# Shaping a minibinder against Rhodococcus ThsB

The target is a ThsB TIR-like domain-containing protein, or possibly one domain of it, from an unclassified Rhodococcus. ThsB proteins belong to Thoeris, a bacterial defense against phages.

Target sequence: MTKTRVFVSFDYDYDLDLKNFLIGQSKNAGSPFEISDWSIKTASPGWKEEARRRIRASDVVAVICGTNTNTASGVAYELSLAQQEGINYFLLWGRSGQTCRKPSSAKTTDQIYRWTWDNLKALIGGSR

The starting binder, 84 residues long: MDAEEVAEKYLKEKGFSVEEADSKALKKLFQDLISLADRIKGNEFGLSEEEKKDLLKNMFEEFKKDFDEKDKEILEEMRKEILE

The site centers on a helical stretch of the target from L16 to K27, flanked by N28 and A29, G94 to S96, and W115 to W117. The binder faces it with helices 2 and 3 and the loop between them.

Every structure and binding effect here is computed, not measured. Each trial alters the best design so far and is compared with it, and only improvements are carried forward.

## Contacts with the target's D17, N20 and S96

The first trial replaces D with Y at position 32, L with I at 36, and F with Y at 63. In helix 2, the binder's D32 presses against the target's like-charged D17, and L36 rests on F21. In helix 3, F63 lies against D17 and N20. Does this trio sacrifice predicted binding strength?

Yes, predicted strength falls. The variant has no reliable placement on the target, so its contacts are unknown and no single replacement can be blamed.

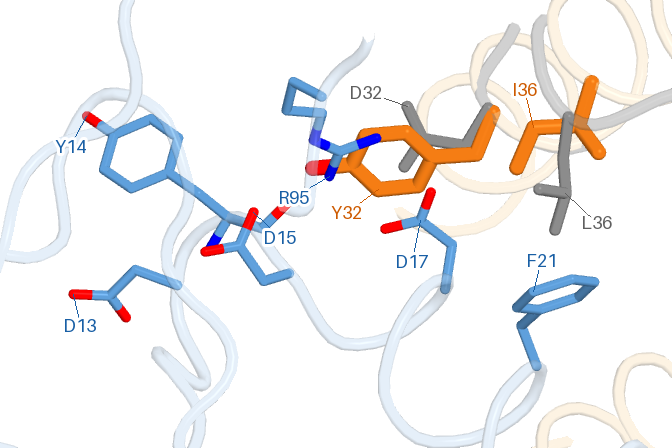
D to Y at 32 and L to I at 36, laid onto the earlier pose near the target's D17, F21 and R95, with old side chains gray, new ones orange and target residues blue. The close-ups each come from a single predicted structure, whose polar contacts are dashed; the text follows the consensus of the predictions, so the two can differ.

The binder's D66, in helix 3, hydrogen-bonds to the target's N20. True or false: D to K at position 66 would cost the binder some predicted binding.

True, binding is predicted to weaken, and the pose becomes uncertain. Lysine may disrupt that bond while bringing a positive charge near the target's K19.

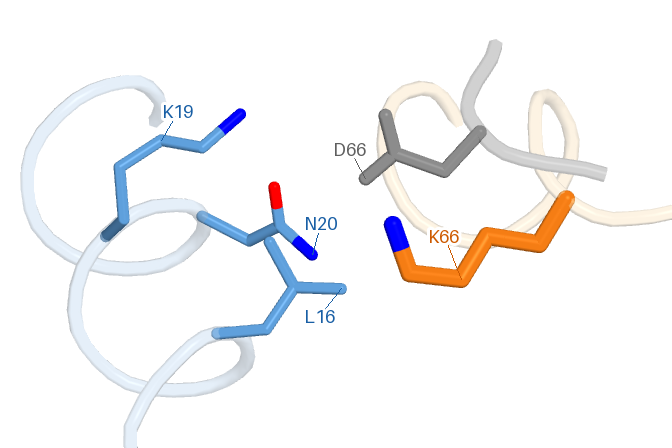
D to K at position 66, with the target's L16, K19 and N20.

The binder's loop residue E44 hydrogen-bonds to the target's S96. With E to D at position 44, is the variant expected to keep, gain or lose binding?

It is likely to lose binding, and no dependable pose emerges. Aspartate has the same charge but is one carbon shorter, so in this design it may fall short of S96. The starting design stays.

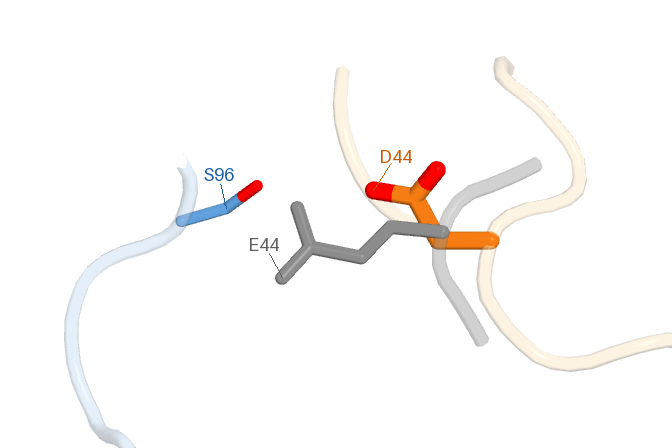
E to D at position 44, with the target's S96.

## Along the target's helix

The binder's D32 still sits beside the target's D17, while E62 in helix 3 touches N20 and I23 and forms a salt bridge with K27. Do D to S at position 32 and E to V at position 62 render the binder less effective in the predictions?

No, it is predicted to be more effective, and both replacements are kept. S32 hydrogen-bonds to D17, and V62 nestles against N20, I23 and K27. The binder's D54 and L55 also gain contacts with the target's loop at N28 and A29. Relief of charge repulsion and a better nonpolar fit could each help, but this trial cannot separate them.

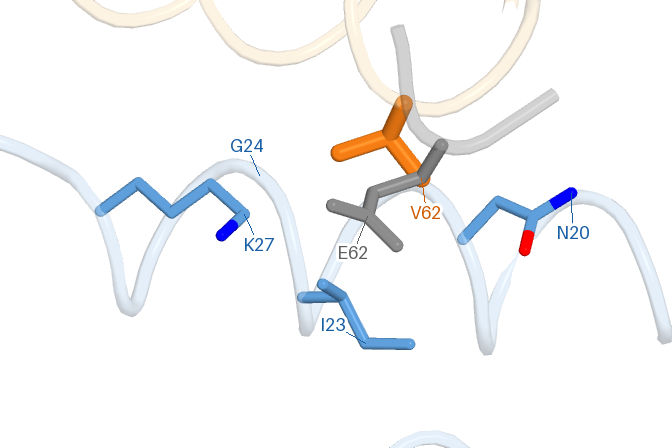
E to V at position 62, with the target's N20, I23, G24 and K27.

The binder's L55, in helix 3, lies against the target's F21, G24 and Q25, and its backbone hydrogen-bonds to N28. Does L to T at position 55 sacrifice predicted strength?

No, predicted strength improves, and T55 is carried forward. It retains those contacts and adds a side-chain hydrogen bond to N28, although the binder's D54 lets go of N28 and A29. Threonine, with both a methyl and a hydroxyl, probably suits this boundary between nonpolar and polar surface.

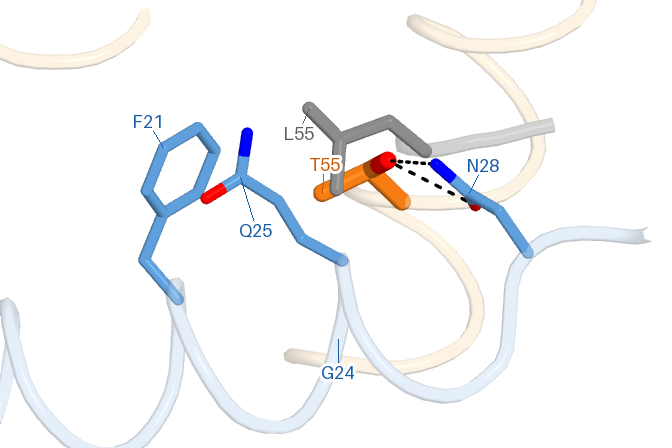
L to T at position 55, with the target's F21, G24, Q25 and N28.

The binder's I40, in helix 2, leans on the target's F21. True or false: I to V at position 40 would cost some predicted binding.

False; predicted binding increases, and V40 is kept. Valine still touches F21, while a few helix 3 contacts disappear. The smaller side chain may fit more comfortably, but the contacts do not explain the gain.

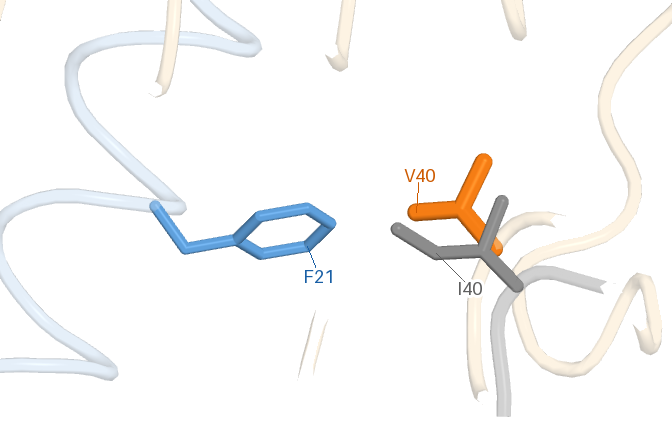
I to V at position 40, with the target's F21.

## The binder's central loop and flanking helices

By now the binder's E44 only grazes the target's S96, W115 and T116, and D66 has no lasting contact. Should E to D at position 44, together with D to Y at position 66, be expected to keep, gain or lose binding?

The pair is likely to gain binding, and both replacements stay. D44 remains at the fringe, while Y66 settles against the target's L16 and N20. That new packing is a plausible cause, though it is not tested alone. The earlier setback with D44 came when position 44 had a hydrogen bond to lose.

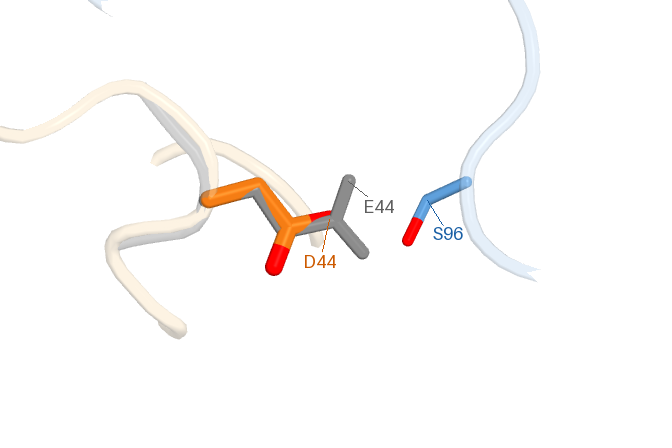
E to D at position 44, with the target's S96.

In the binder's loop, F45 rests against the target's F21 and W115 and shares a backbone hydrogen bond with W117. Does F to E at position 45 make the modelled binder less effective?

Yes, it is predicted to be far less effective, with no trustworthy pose. A charged carboxylate is probably a poor substitute for a nonpolar ring among these aromatic residues.

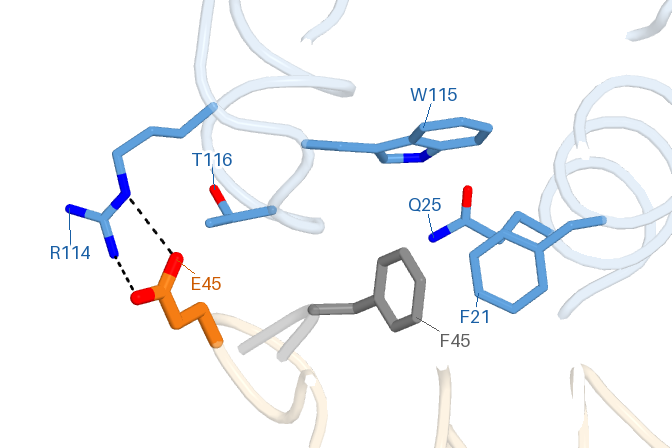
F to E at position 45, with the target's F21, Q25, W115 and T116.

The next trial makes Y to F at position 10, S to N at 17, and L to M at 47. The binder's Y10, in helix 1, and S17, in a loop, have no regular contact with the target, while loop residue L47 touches W117. Is predicted strength sacrificed?

No, predicted strength rises, and all three are carried forward. M47 still touches W117, the binder's E51 gains a hydrogen bond to that tryptophan, and F10 and N17 stay off the interface. Flexible methionine may fit the ring better, but the other replacements could act through the binder's fold.

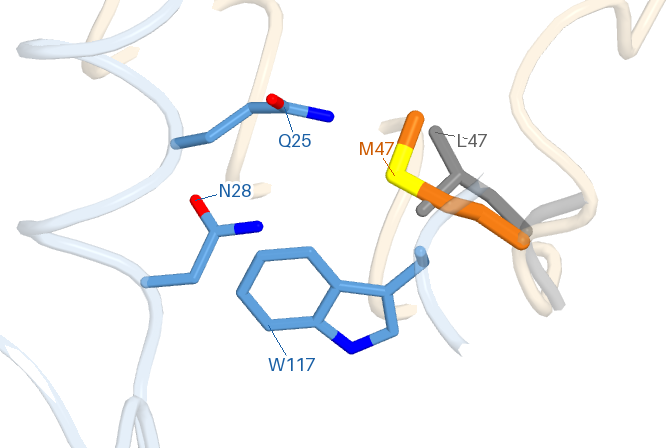
L to M at position 47, with the target's Q25, N28 and W117.

The binder's R39, in helix 2, hydrogen-bonds to the backbone of the target's G94. True or false: R to L at position 39 would cost some predicted binding.

True, predicted binding drops. L39 touches the target's L18 and the pose shifts. The binder's K28 meets Y12 and L16, but E51 loses W117 and D54 loses N28 and A29. Arginine's hydrogen bond, which leucine's side chain cannot make, probably helps orient the binder.

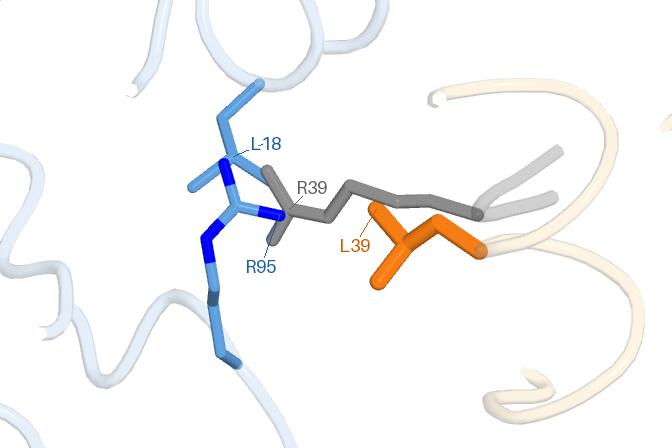
R to L at position 39, with the old binder laid onto the new pose near the target's L18 and R95.

## The rim at the target's N28 and A29

The binder's D54, in helix 3, touches the target's N28 and hydrogen-bonds to the backbone of A29, whereas D2 near the chain's start and S35 in helix 2 have no stable contacts. Are D to S at position 2, S to D at 35, and D to E at 54 expected to keep, gain or lose binding?

They are likely to lose binding. E54 preserves both interactions, and S2 and D35 stay clear of the target, so the contacts leave this loss unexplained.

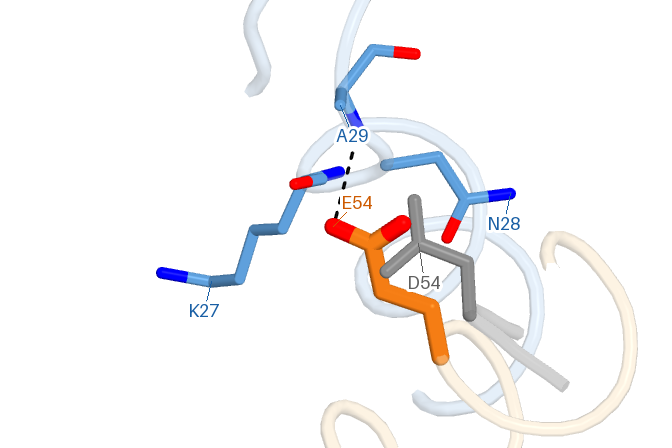
D to E at position 54, with the target's K27, N28 and A29.

The binder's E50 and K57 in helix 3, and F67 just beyond it, make no persistent contact with the target. Do E to K at position 50, K to N at 57, and F to V at 67 render the binder less effective in the predictions?

No, it is predicted to be about equally effective, so the best design so far is unchanged. The new residues also stay off the target, which may explain the tolerance, although some neighboring contacts rearrange.

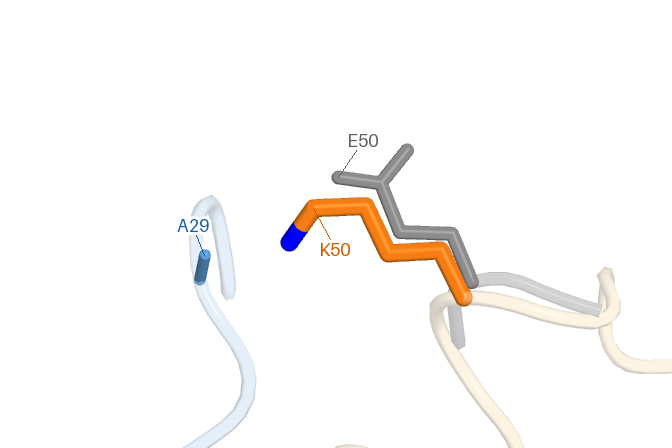
E to K at position 50, with the target's A29.

## The patch around the target's D17, N20 and F21

The binder's L36 lies against the target's D17 and F21. Does L to E at position 36 sacrifice predicted strength?

Yes, the predicted loss is large. E36 still reaches F21 but puts a negative charge beside D17, and the binder's Y66 loses a hydrogen bond to K19. Repulsion and the cost of burying a charge are likely reasons.

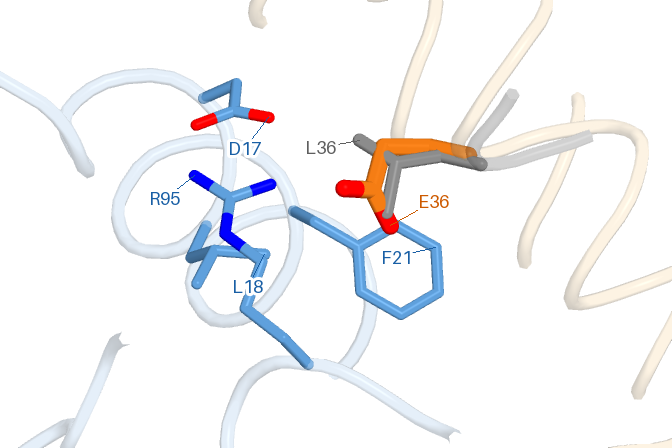
L to E at position 36, with the target's D17, L18, F21 and R95.

The binder's F63 covers the target's D17 and N20. True or false: F to V at position 63 would cost some predicted binding.

True, predicted binding declines. V63 touches only N20, and the binder's D54 slips off N28 and A29. Valine seems too small to span the surface that the ring covers.

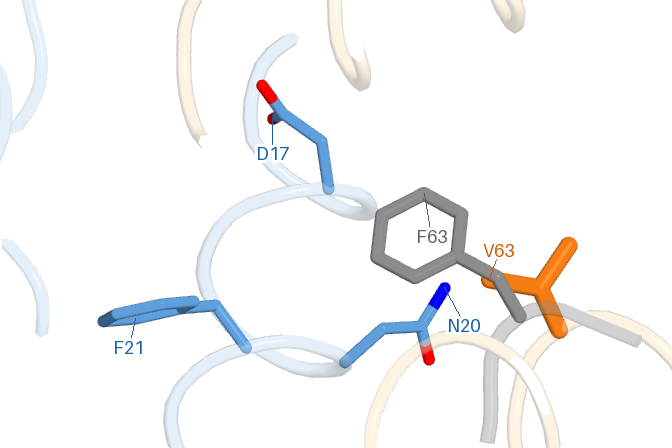
F to V at position 63, with the target's D17, N20 and F21.

The binder's L36 touches the target's D17 and F21, while Y66 rests on L16 and N20 and hydrogen-bonds to K19 and N20. With L to V at position 36 and Y to F at position 66, should we expect binding to be kept, gained or lost?

Much binding is likely to be lost. V36 keeps its partners, but F66 leaves its former patch for the target's I40, and the binder's V62 and F63 lose N20 and D17, respectively. The missing tyrosine hydroxyl may have held this end in place, though the shorter V36 could also contribute.

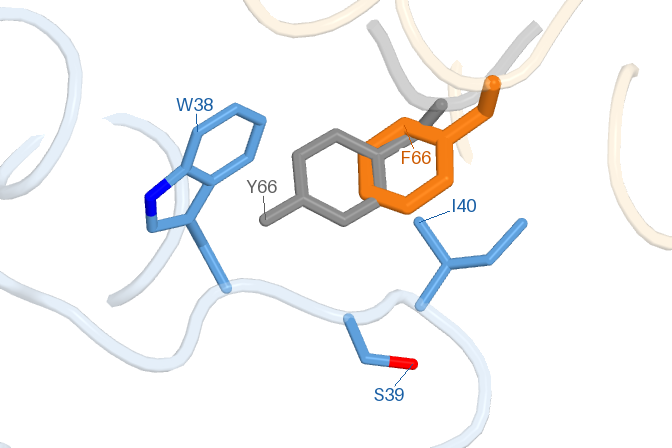
Y to F at position 66, with the old binder laid onto the new pose near the target's W38, S39 and I40.

Consider again the binder's F63, against the target's D17 and N20. Does F to L at position 63 make the modelled binder less effective?

Yes, it is predicted to be less effective. Like valine, leucine reaches N20 but not D17, and the binder's Y66 also loses L16. This suggests that the ring's size and shape matter beyond its nonpolar character.

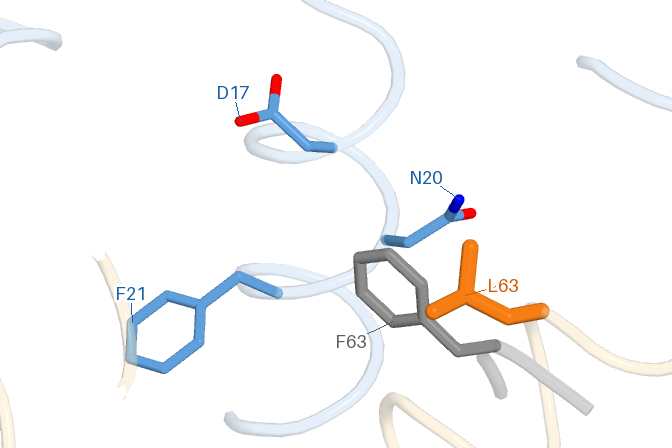
F to L at position 63, with the target's D17, N20 and F21.

## The edges at the target's N28 and W115

The binder's D54 contacts the target's N28 and A29, while its terminal E84 has no regular partner on the target. Do D to E at position 54 and E to Q at position 84 sacrifice predicted strength?

No, predicted strength is roughly preserved, and neither replacement is adopted. E54 touches N28 without bonding to A29, and Q84 stays away. The A29 bond therefore seems dispensable.

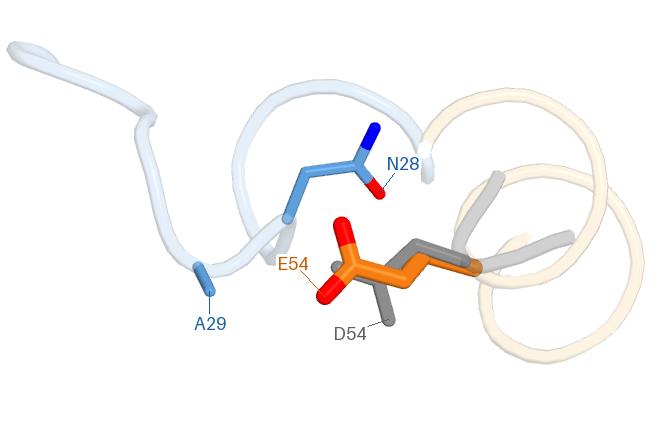
D to E at position 54, with the target's N28 and A29.

Another trial combines F to Y at position 16, Q to S at 31, and D to E at 54. The binder's F16, in a loop, and Q31, in helix 2, lack lasting target contacts, while D54 meets N28 and A29. True or false: these replacements would cost some predicted binding.

False; predicted binding is about the same, and the best design so far stays. Again E54 touches only N28, and Y16 and S31 stay off the interface. Since two variants tolerate E54, the earlier loss more likely involves S2 or D35.

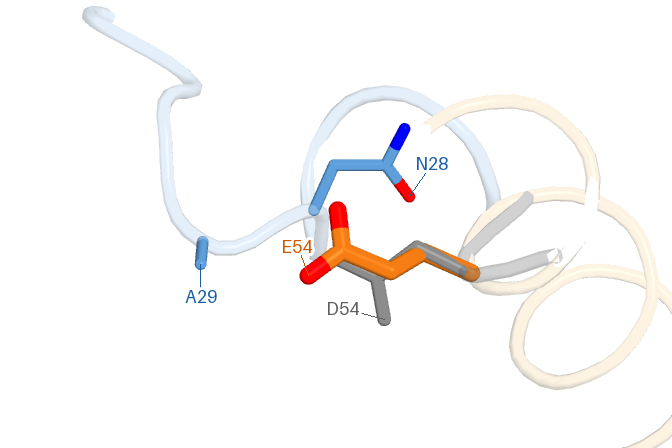
D to E at position 54, beside the target's N28 and A29.

The binder's F45 sits against the target's F21 and W115, with its backbone bonded to W117. Is F to Y at position 45 expected to keep, gain or lose binding?

It is likely to lose binding. Y45 retains all these contacts, though the binder's Y66 loses its hydrogen bond to N20. The local contacts give no clear cause, but this spot may disfavor polar groups, which would also fit the larger loss with glutamate.

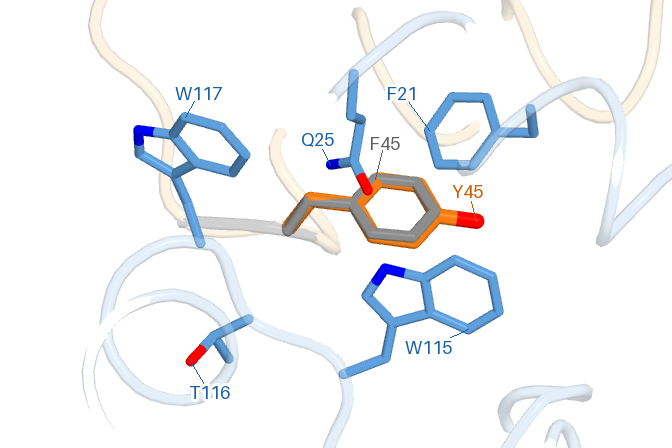
F to Y at position 45, with the target's F21, Q25, W115, T116 and W117.

## The whole interface

The best design overall comes from the trial that introduces F10, N17 and M47, and it also carries S32, V40, D44, T55, V62 and Y66. It is predicted to bind far better than the starting design, with a confidently modelled interface.

Final sequence: MDAEEVAEKFLKEKGFNVEEADSKALKKLFQSLISLADRVKGNDFGMSEEEKKDTLKNMFEVFKKYFDEKDKEILEEMRKEILE

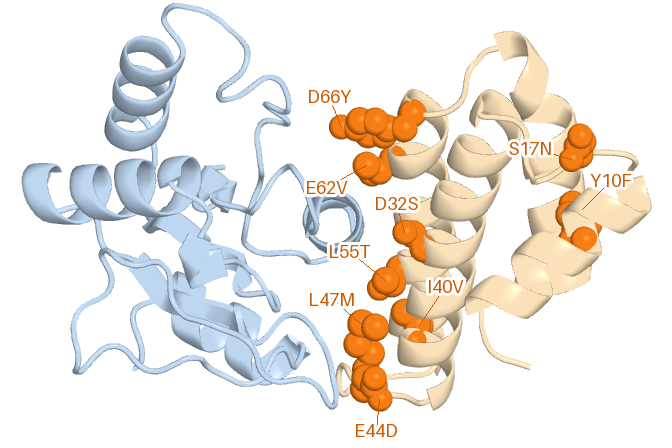
The whole final complex, with the target pale blue, the binder pale orange and side chains that differ from the start shown as orange spheres.

The predictions favor a nonpolar core around the target's F21, supplied by the binder's L36, V40, F45 and M59. Phenylalanine is preferred both at position 45, beside W115, and at 63, across D17 and N20. Small, uncharged S32 and V62, along with M47 against the target's W117, fit well, though each arrives with other replacements.

Around that core, the predictions favor hydrogen-bonding side chains: the binder's R39 to the backbone of G94, T55 to N28, and Y66 to K19 and N20. Position 54 appears to accept either acidic residue.

They argue against negative charge at binder positions 36 and 45, a hydroxyl on the ring at 45, smaller aliphatic residues at 63, leucine at 39 and lysine at 66. Trimming L36 and removing the Y66 hydroxyl together is also strongly disfavored.